The target is NADPH-dependent 7-cyano-7-deazaguanine reductase from Alkalilimnicola ehrlichii, or possibly one domain of it: MSTQPSKDLETFPNPRPERDFVLHMRIPEFTCLCPKTGQPDFATIHLDYVPDERCVELKSLKLYMWSFRDQGAFHEAITNEILDDLVRATEPRYMKVTAEFYVRGGIYTTVVAEHRKPGWAPAPKVELA

The starting design is a 79-residue minibinder: GIVRYAAAAIDLIEELIRDGRLDKAEELAEAFRNMFDDPEFFEFYRGKDGELTPDEEREFREAVIKKLDYLLDLIRRNQ

Here is the predicted structure of the unmutated complex.
Amino acid sequence: MSTQPSKDLETFPNPRPERDFVLHMRIPEFTCLCPKTGQPDFATIHLDYVPDERCVELKSLKLYMWSFRDQGAFHEAITNEILDDLVRATEPRYMKVTAEFYVRGGIYTTVVAEHRKPGWAPAPKVELA
Amino acid sequence: GIVRYAAAAIDLIEELIRDGRLDKAEELAEAFRNMFDDPEFFEFYRGKDGELTPDEEREFREAVIKKLDYLLDLIRRNQ
């Protein structure tokens, strides 16, 4: 299989579709470009999701996230693009993308974008962290 | 390019160190070290109008990792 970075997200079947479980991924090295200045913007991306039929493959997620490095975009746009791409690839019951941007000399921005299948709500459960 | 990204990442880590945010600086330095040590990261650049020859890429990777290792040692000694 190709190892080159791309926007293609690979998925695999959810091994336990009969229950809700939460996956959390953290990408502290996320980079894109400021659309005004062309300078690198750095962020930590948190992905939290409850899979339905498919889970995202982690190597492809890594390469997908690295693919934004040369992309100029406002923080709000890129966070929602990431959510939209992951929702398209996995159609999750719930997904939240949180982008914590490292801002130089100014405003610190955290963007939270959320997707939920209509009618889905979490069952009561113990919160573990 | 990749040289500019590395310089900007190192500048950010050094800024976090100066601000006393050592836990964050360590997390970021480790993440970038892992990224620059990963051959798949450089394959991405070669596929998007690579700016370095293979020899330059190797020298660049070695220099960046050496700098990040230095910063990690500095951070860990001051925690």

Binder helix 1 lies against target P40, F42 and Y102, helix 2 crosses target R26, P28 and E29, and helix 3 meets the helical stretch carrying target K59, K62, L63, W66 and R69. Every structure and binding outcome here is computed, not measured. Each round makes substitutions in the parent, the best design so far.

Is binding diminished in the L12A/D38R/E40A variant? Yes, the predicted loss is large, and no reliable bound arrangement emerges. In the parent, L12 rests on target F42 and Y102, D38 forms a salt bridge with target K62, and E40 with target K59 and K62. The variant shrinks a hydrophobic contact, removes both acids and puts a positive charge near the lysines. Any of these could contribute.

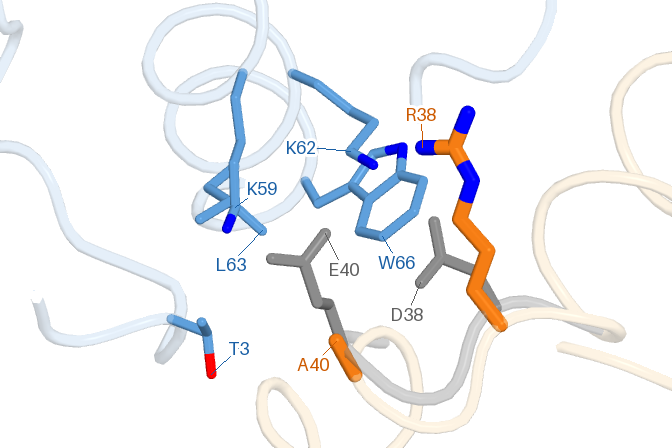
E40A and D38R on the parent's pose near target K59, K62 and W66, with old side chains gray, new ones orange and target residues blue. Dashes in these pictures mark polar contacts in a single prediction; the text follows the consensus of the predictions, so the two can differ.

Is this binder improved by A8D/L12V/D23E? It appears not; predicted binding worsens. D8 still meets target P40 and F42, but brings a charge to a nonpolar surface. The shorter V12 keeps target F42 and loses Y102, while binder F41 loses target R69. Position 23 has no stable contact in either form, so the helix 1 substitutions are the likelier cause.

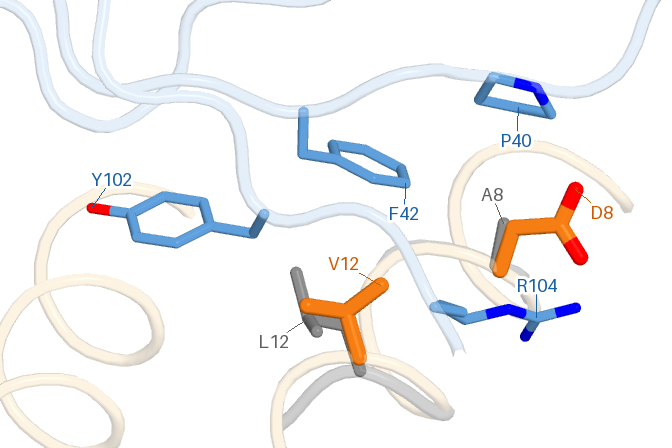
A8D and L12V with target P40, F42 and Y102.

Should we worry that D38L/E40Q might wreck binding? Binding is indeed predicted to worsen. L38 stays against target W66 but cannot pair with K62, and neutral Q40 gives up target K59, K62 and L63, merely grazing T3 and W66. Binder F41 also loses target W66, and Y45 its hydrogen bond to target R69. Leaving the lysines without any acidic partner is a plausible cost.

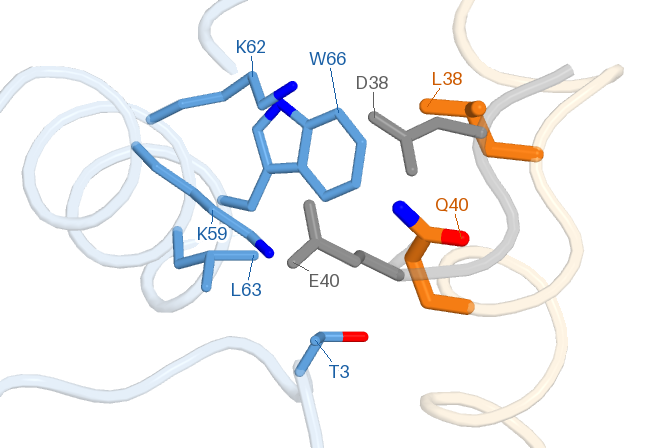
E40Q and D38L with target K59, K62, L63 and W66.

Does the L12E/F44H variant bind less well? Yes, according to the prediction. E12 retains target F42 and Y102 and adds a salt bridge to R104, and binder L16 gains target Y102. However, H44 only brushes target R69, which F44 lay against. The new bridge may not repay a charge beside aromatic rings, or the more polar histidine may be the problem.

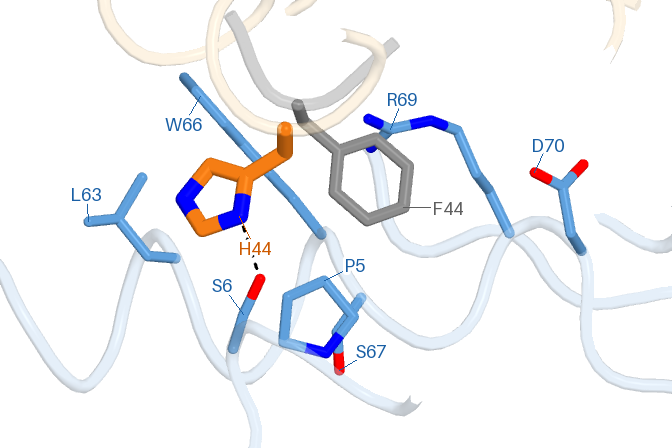
F44H with target L63, W66, S67 and R69.

Does A31R/E43Y improve the binder? It appears not; predicted binding falls sharply, with no dependable placement on the target. The parent's A31 sits against target P28, whereas E43 has no lasting contact. Arginine probably needs more room than alanine leaves, and it brings a positive charge toward target R26.

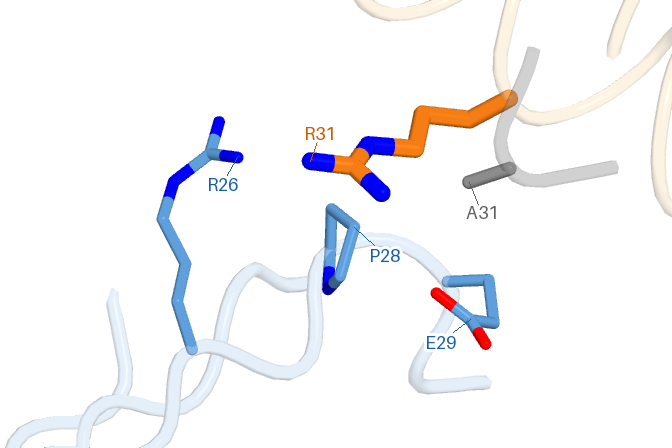
A31R with target R26, P28 and E29.

Is L12I/K24F/E27D cause for concern? Yes, binding is predicted to be much worse, and the model cannot settle on a complex. In the parent, L12 and K24 both touch target Y102, and E27 pairs with target R26. Isoleucine branches closer to the backbone, phenylalanine replaces a flexible charge with a rigid ring, and aspartate shortens the acid's reach. Their effects cannot be separated.

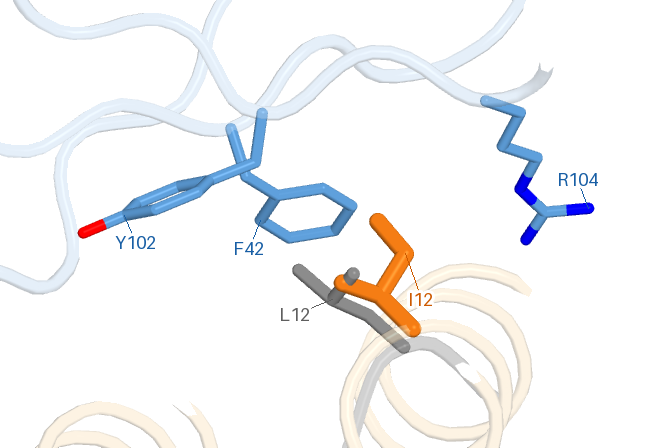
L12I with target F42, Y102 and R104.

Is binding diminished by D11N/L28V? Yes, it is predicted to weaken. Position 11 makes no persistent contact before or after. V28 skims target P28, as L28 does, and also Y102, while binder K24 gains a hydrogen bond to target T44. These contacts do not explain the decline, though valine is generally less suited to helices than leucine.

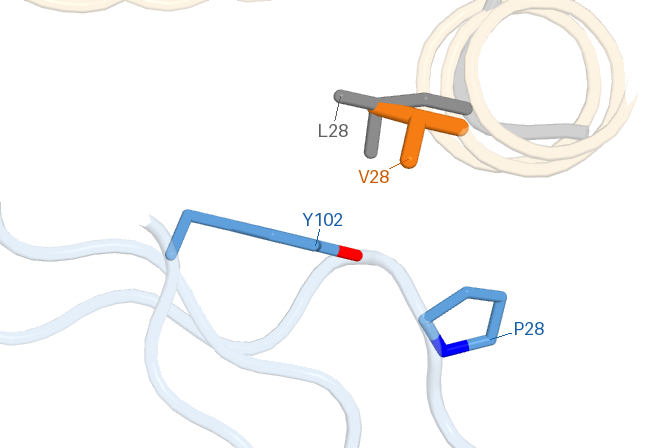
L28V with target P28 and Y102.

Is the binder improved by A9D/F32L/D38S? It appears so; predicted binding strengthens, and this variant becomes the parent. D9 trades alanine's contact with target F42 for a salt bridge to R69. L32 keeps target E29 but leaves F42, and S38 keeps target W66 without the bridge to K62, which is evidently dispensable in this combination.

The surrounding contacts shift too. Binder Y5 gains target D70, K24 hydrogen-bonds to target T44, and L28 settles against target E29. Meanwhile binder Y5 loses target T31, A8 loses target F42, and Y45 loses a hydrogen bond to target R69. The new charge pair is an attractive explanation, but the gain belongs to the three substitutions together.

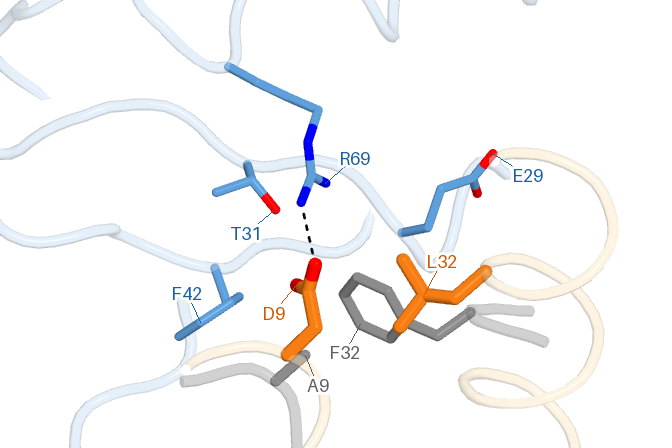
F32L and A9D with target E29, T31, F42 and R69.

Should we fear for binding with Y5E/D11E? Yes, it is predicted to worsen. The ring of Y5 lies against target L33, R69 and D70, while glutamate makes only glancing contact and brings like charge near D70. E11 loses a faint contact with target R104. Binder A8 regains target F42, but Y45 loses its hydrogen bonds to the backbone of target W66 and S67, suggesting a disturbance that reaches helix 3.

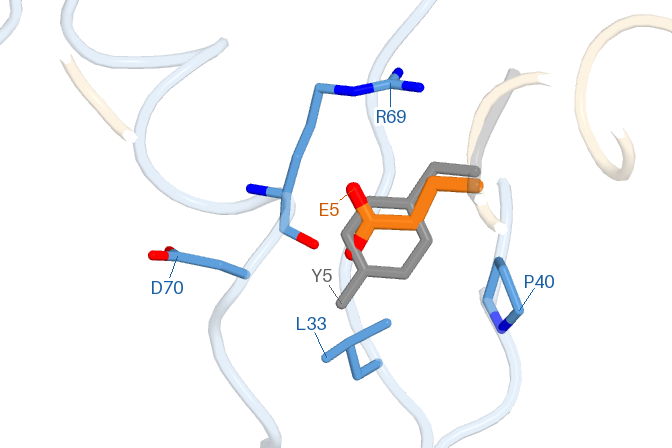
Y5E with target L33, P40, R69 and D70.

Is binding reduced in the K24H/A31I/M35T variant? Yes, steeply in the prediction, which yields no credible complex. In the parent, K24 hydrogen-bonds to target T44, A31 fits against target P28 and E29, and M35 lies along target W66 and R69. Histidine and threonine may fall short of these partners, while isoleucine may crowd the space that alanine fills.

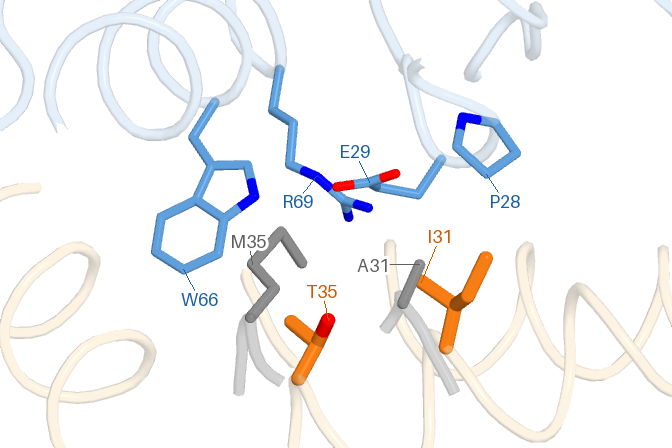
A31I and M35T with target P28, E29, W66 and R69.

Is this binder improved by D11G/F44L? It appears so; predicted binding rises, and both substitutions pass into the new parent. Where F44 meets target P5, S6 and S67, L44 nestles against L63 and W66, a more hydrophobic setting that suits leucine. G11 has no stable contact. Binder A8 recovers target F42, although E15 loses its bridge to target R104. Leucine is the likelier source of the gain, but it is not tested alone.

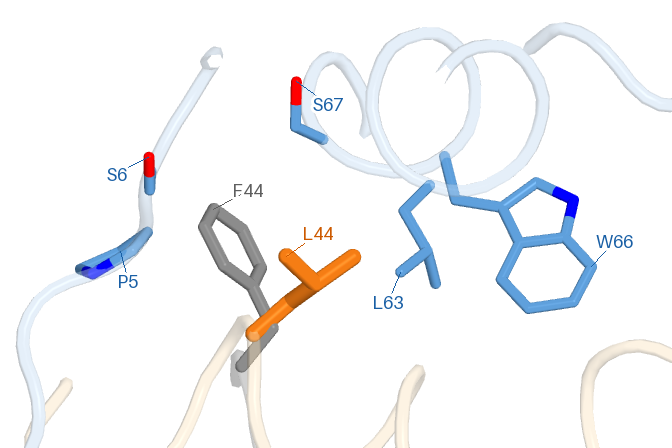
F44L with target P5, S6, L63, W66 and S67.

Might S38F/K48G damage binding? Yes, a large drop is predicted. Both binder loop positions disengage: F38 loses serine's contact with target W66, and G48 loses lysine's salt bridge to target D70. Y45 also lets go of the backbone of target W66 and S67. New hydrogen bonds from binder R4 to the backbone of target G38, and from Y5 to target D70, apparently do not compensate.

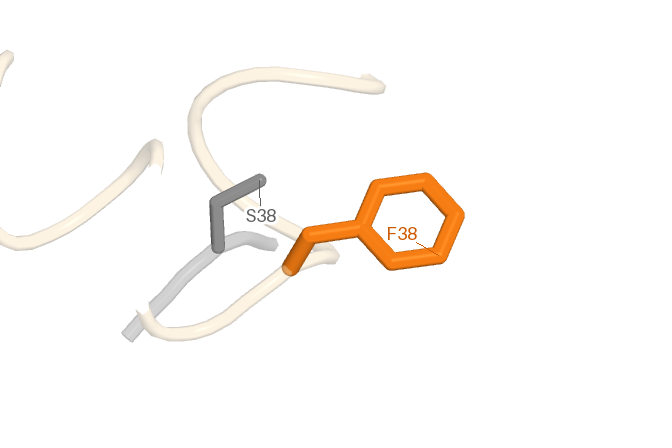
S38F with the parent laid onto the variant's pose and no target residue close enough to draw.

Is binding diminished in the L32I/N34Y variant? Yes, greatly so in the prediction. I32 only grazes target E29, which L32 rests on, and Y34 loses asparagine's light touch on target K62 and W66. Binder Y5 loses target L33 and P40, and A31 loses target E29, despite new contacts from Y5, M35 and E40. Branching near the backbone at 32, or bulk at 34, may change how helix 2 sits.

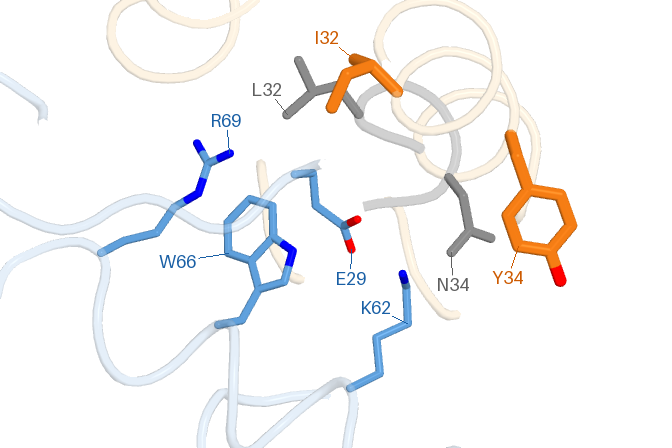
L32I and N34Y with target E29, K62, W66 and R69.

Does E27D/F41I make a better binder? It appears not; predicted binding is far worse. D27 preserves both the salt bridge to target R26 and the contact with P28. I41 keeps target W66 but loses R69, which the phenylalanine ring reaches. Binder E15 regains target R104 and L44 gains target P5. The missing ring is a suspect, though the contacts hardly account for so large a drop.

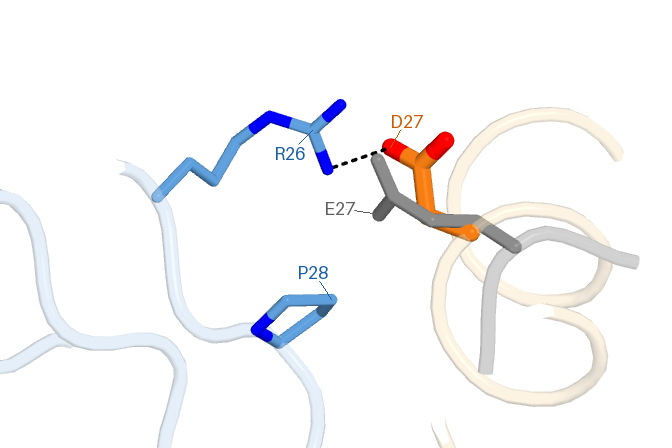
E27D with target R26 and P28.

Should A8D/M35L/Y45W worry us? Yes, predicted binding falls heavily, and the binder finds no well-defined position. Aspartate again brings charge to the site facing target P40 and F42, and leucine may not follow methionine's path along target W66 and R69. The parent's Y45 hydrogen-bonds to the backbone of target W66, S67 and R69, an arrangement that the bulkier tryptophan, lacking a hydroxyl, is unlikely to reproduce.

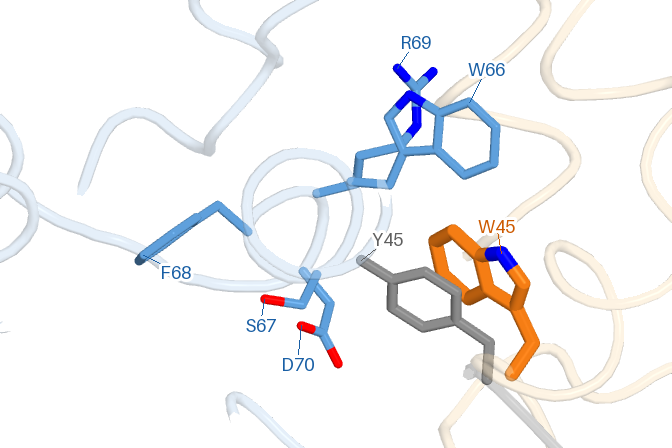
Y45W on the parent's pose with target W66, S67, R69 and D70.

Does binding suffer in the A8W/A31H/R46F variant? Yes, the predicted loss is severe, with no trustworthy complex. R46 has no regular target contact in the parent, but A8 sits against target P40 and F42, and A31 against target P28 and E29. Rings probably overfill these spaces. Arginine, isoleucine and histidine at 31 have each accompanied an unresolved complex, though always alongside other substitutions.

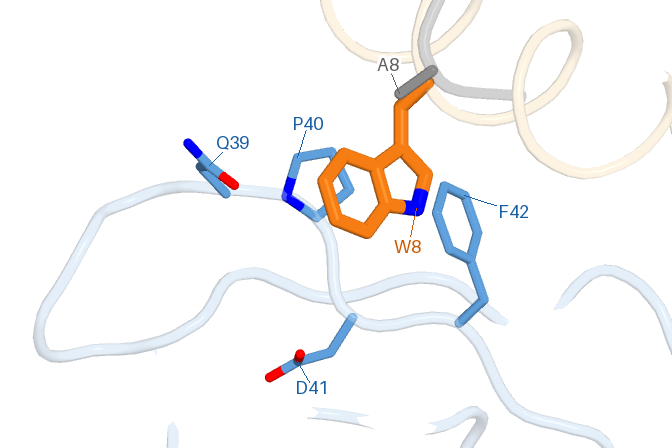
A8W on the parent's pose with target Q39, P40, D41 and F42.

Is this binder improved by L12Q/E43Y/Y45F? It appears not; predicted binding worsens. Q12 retains target F42 and Y102 but is more polar, Y43 stays clear of the target, and binder A8 loses target F42. F45 keeps target D70 but loses the S67 contact and the hydrogen bonds to the backbone of W66, S67 and R69. This suggests that tyrosine's hydroxyl matters as well as its ring.

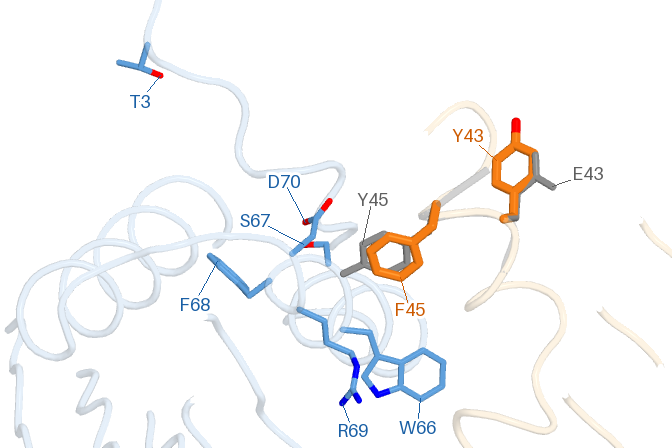
Y45F and E43Y with target W66, S67, R69 and D70.

The best design carries A9D/D11G/F32L/D38S/F44L. It has a confidently modelled interface and is predicted to bind far better than the start: GIVRYAAADIGLIEELIRDGRLDKAEELAEALRNMFDSPEFFELYRGKDGELTPDEEREFREAVIKKLDYLLDLIRRNQ

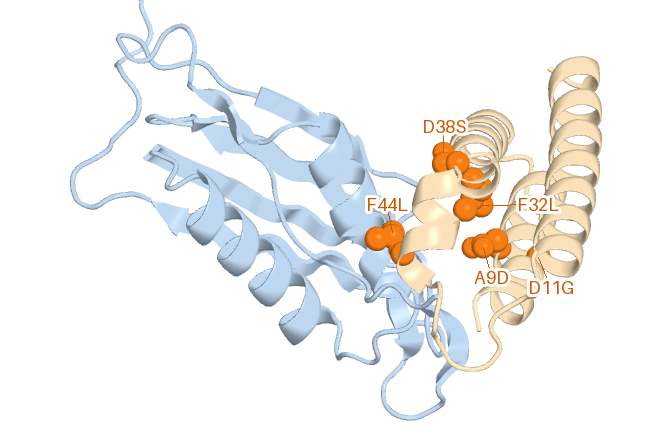
The whole final complex, with the target pale blue, the binder pale orange and side chains that differ from the start as orange spheres.

What does this target want from a binder? Because substitutions come in groups, each preference is an inference. On helix 1, the predictions favor tyrosine at 5 against target L33 and P40, alanine at 8 against target P40 and F42, and leucine at 12 against target F42 and Y102. On helix 2, they favor a small residue at 31 and leucine at 32 beside target P28 and E29, with methionine at 35 along target W66 and R69. Serine suits loop position 38, next to target W66. On helix 3, they favor phenylalanine at 41 and leucine at 44 around target L63, W66 and R69, and tyrosine at 45 to hydrogen-bond with the target backbone.

The favored design surrounds these contacts with complementary charges: binder D9 with target R69, E27 with target R26, E40 with target K59, and K48 with target D70. The predictions argue against bulk at 8, 31 or 38, charged or polar replacements at 8 and 12, branching near the backbone at 12, 32 or 41, and losing the tyrosines at 5 and 45. A new salt bridge or hydrogen bond alone is no assurance of better predicted binding, since several weaker variants gain one.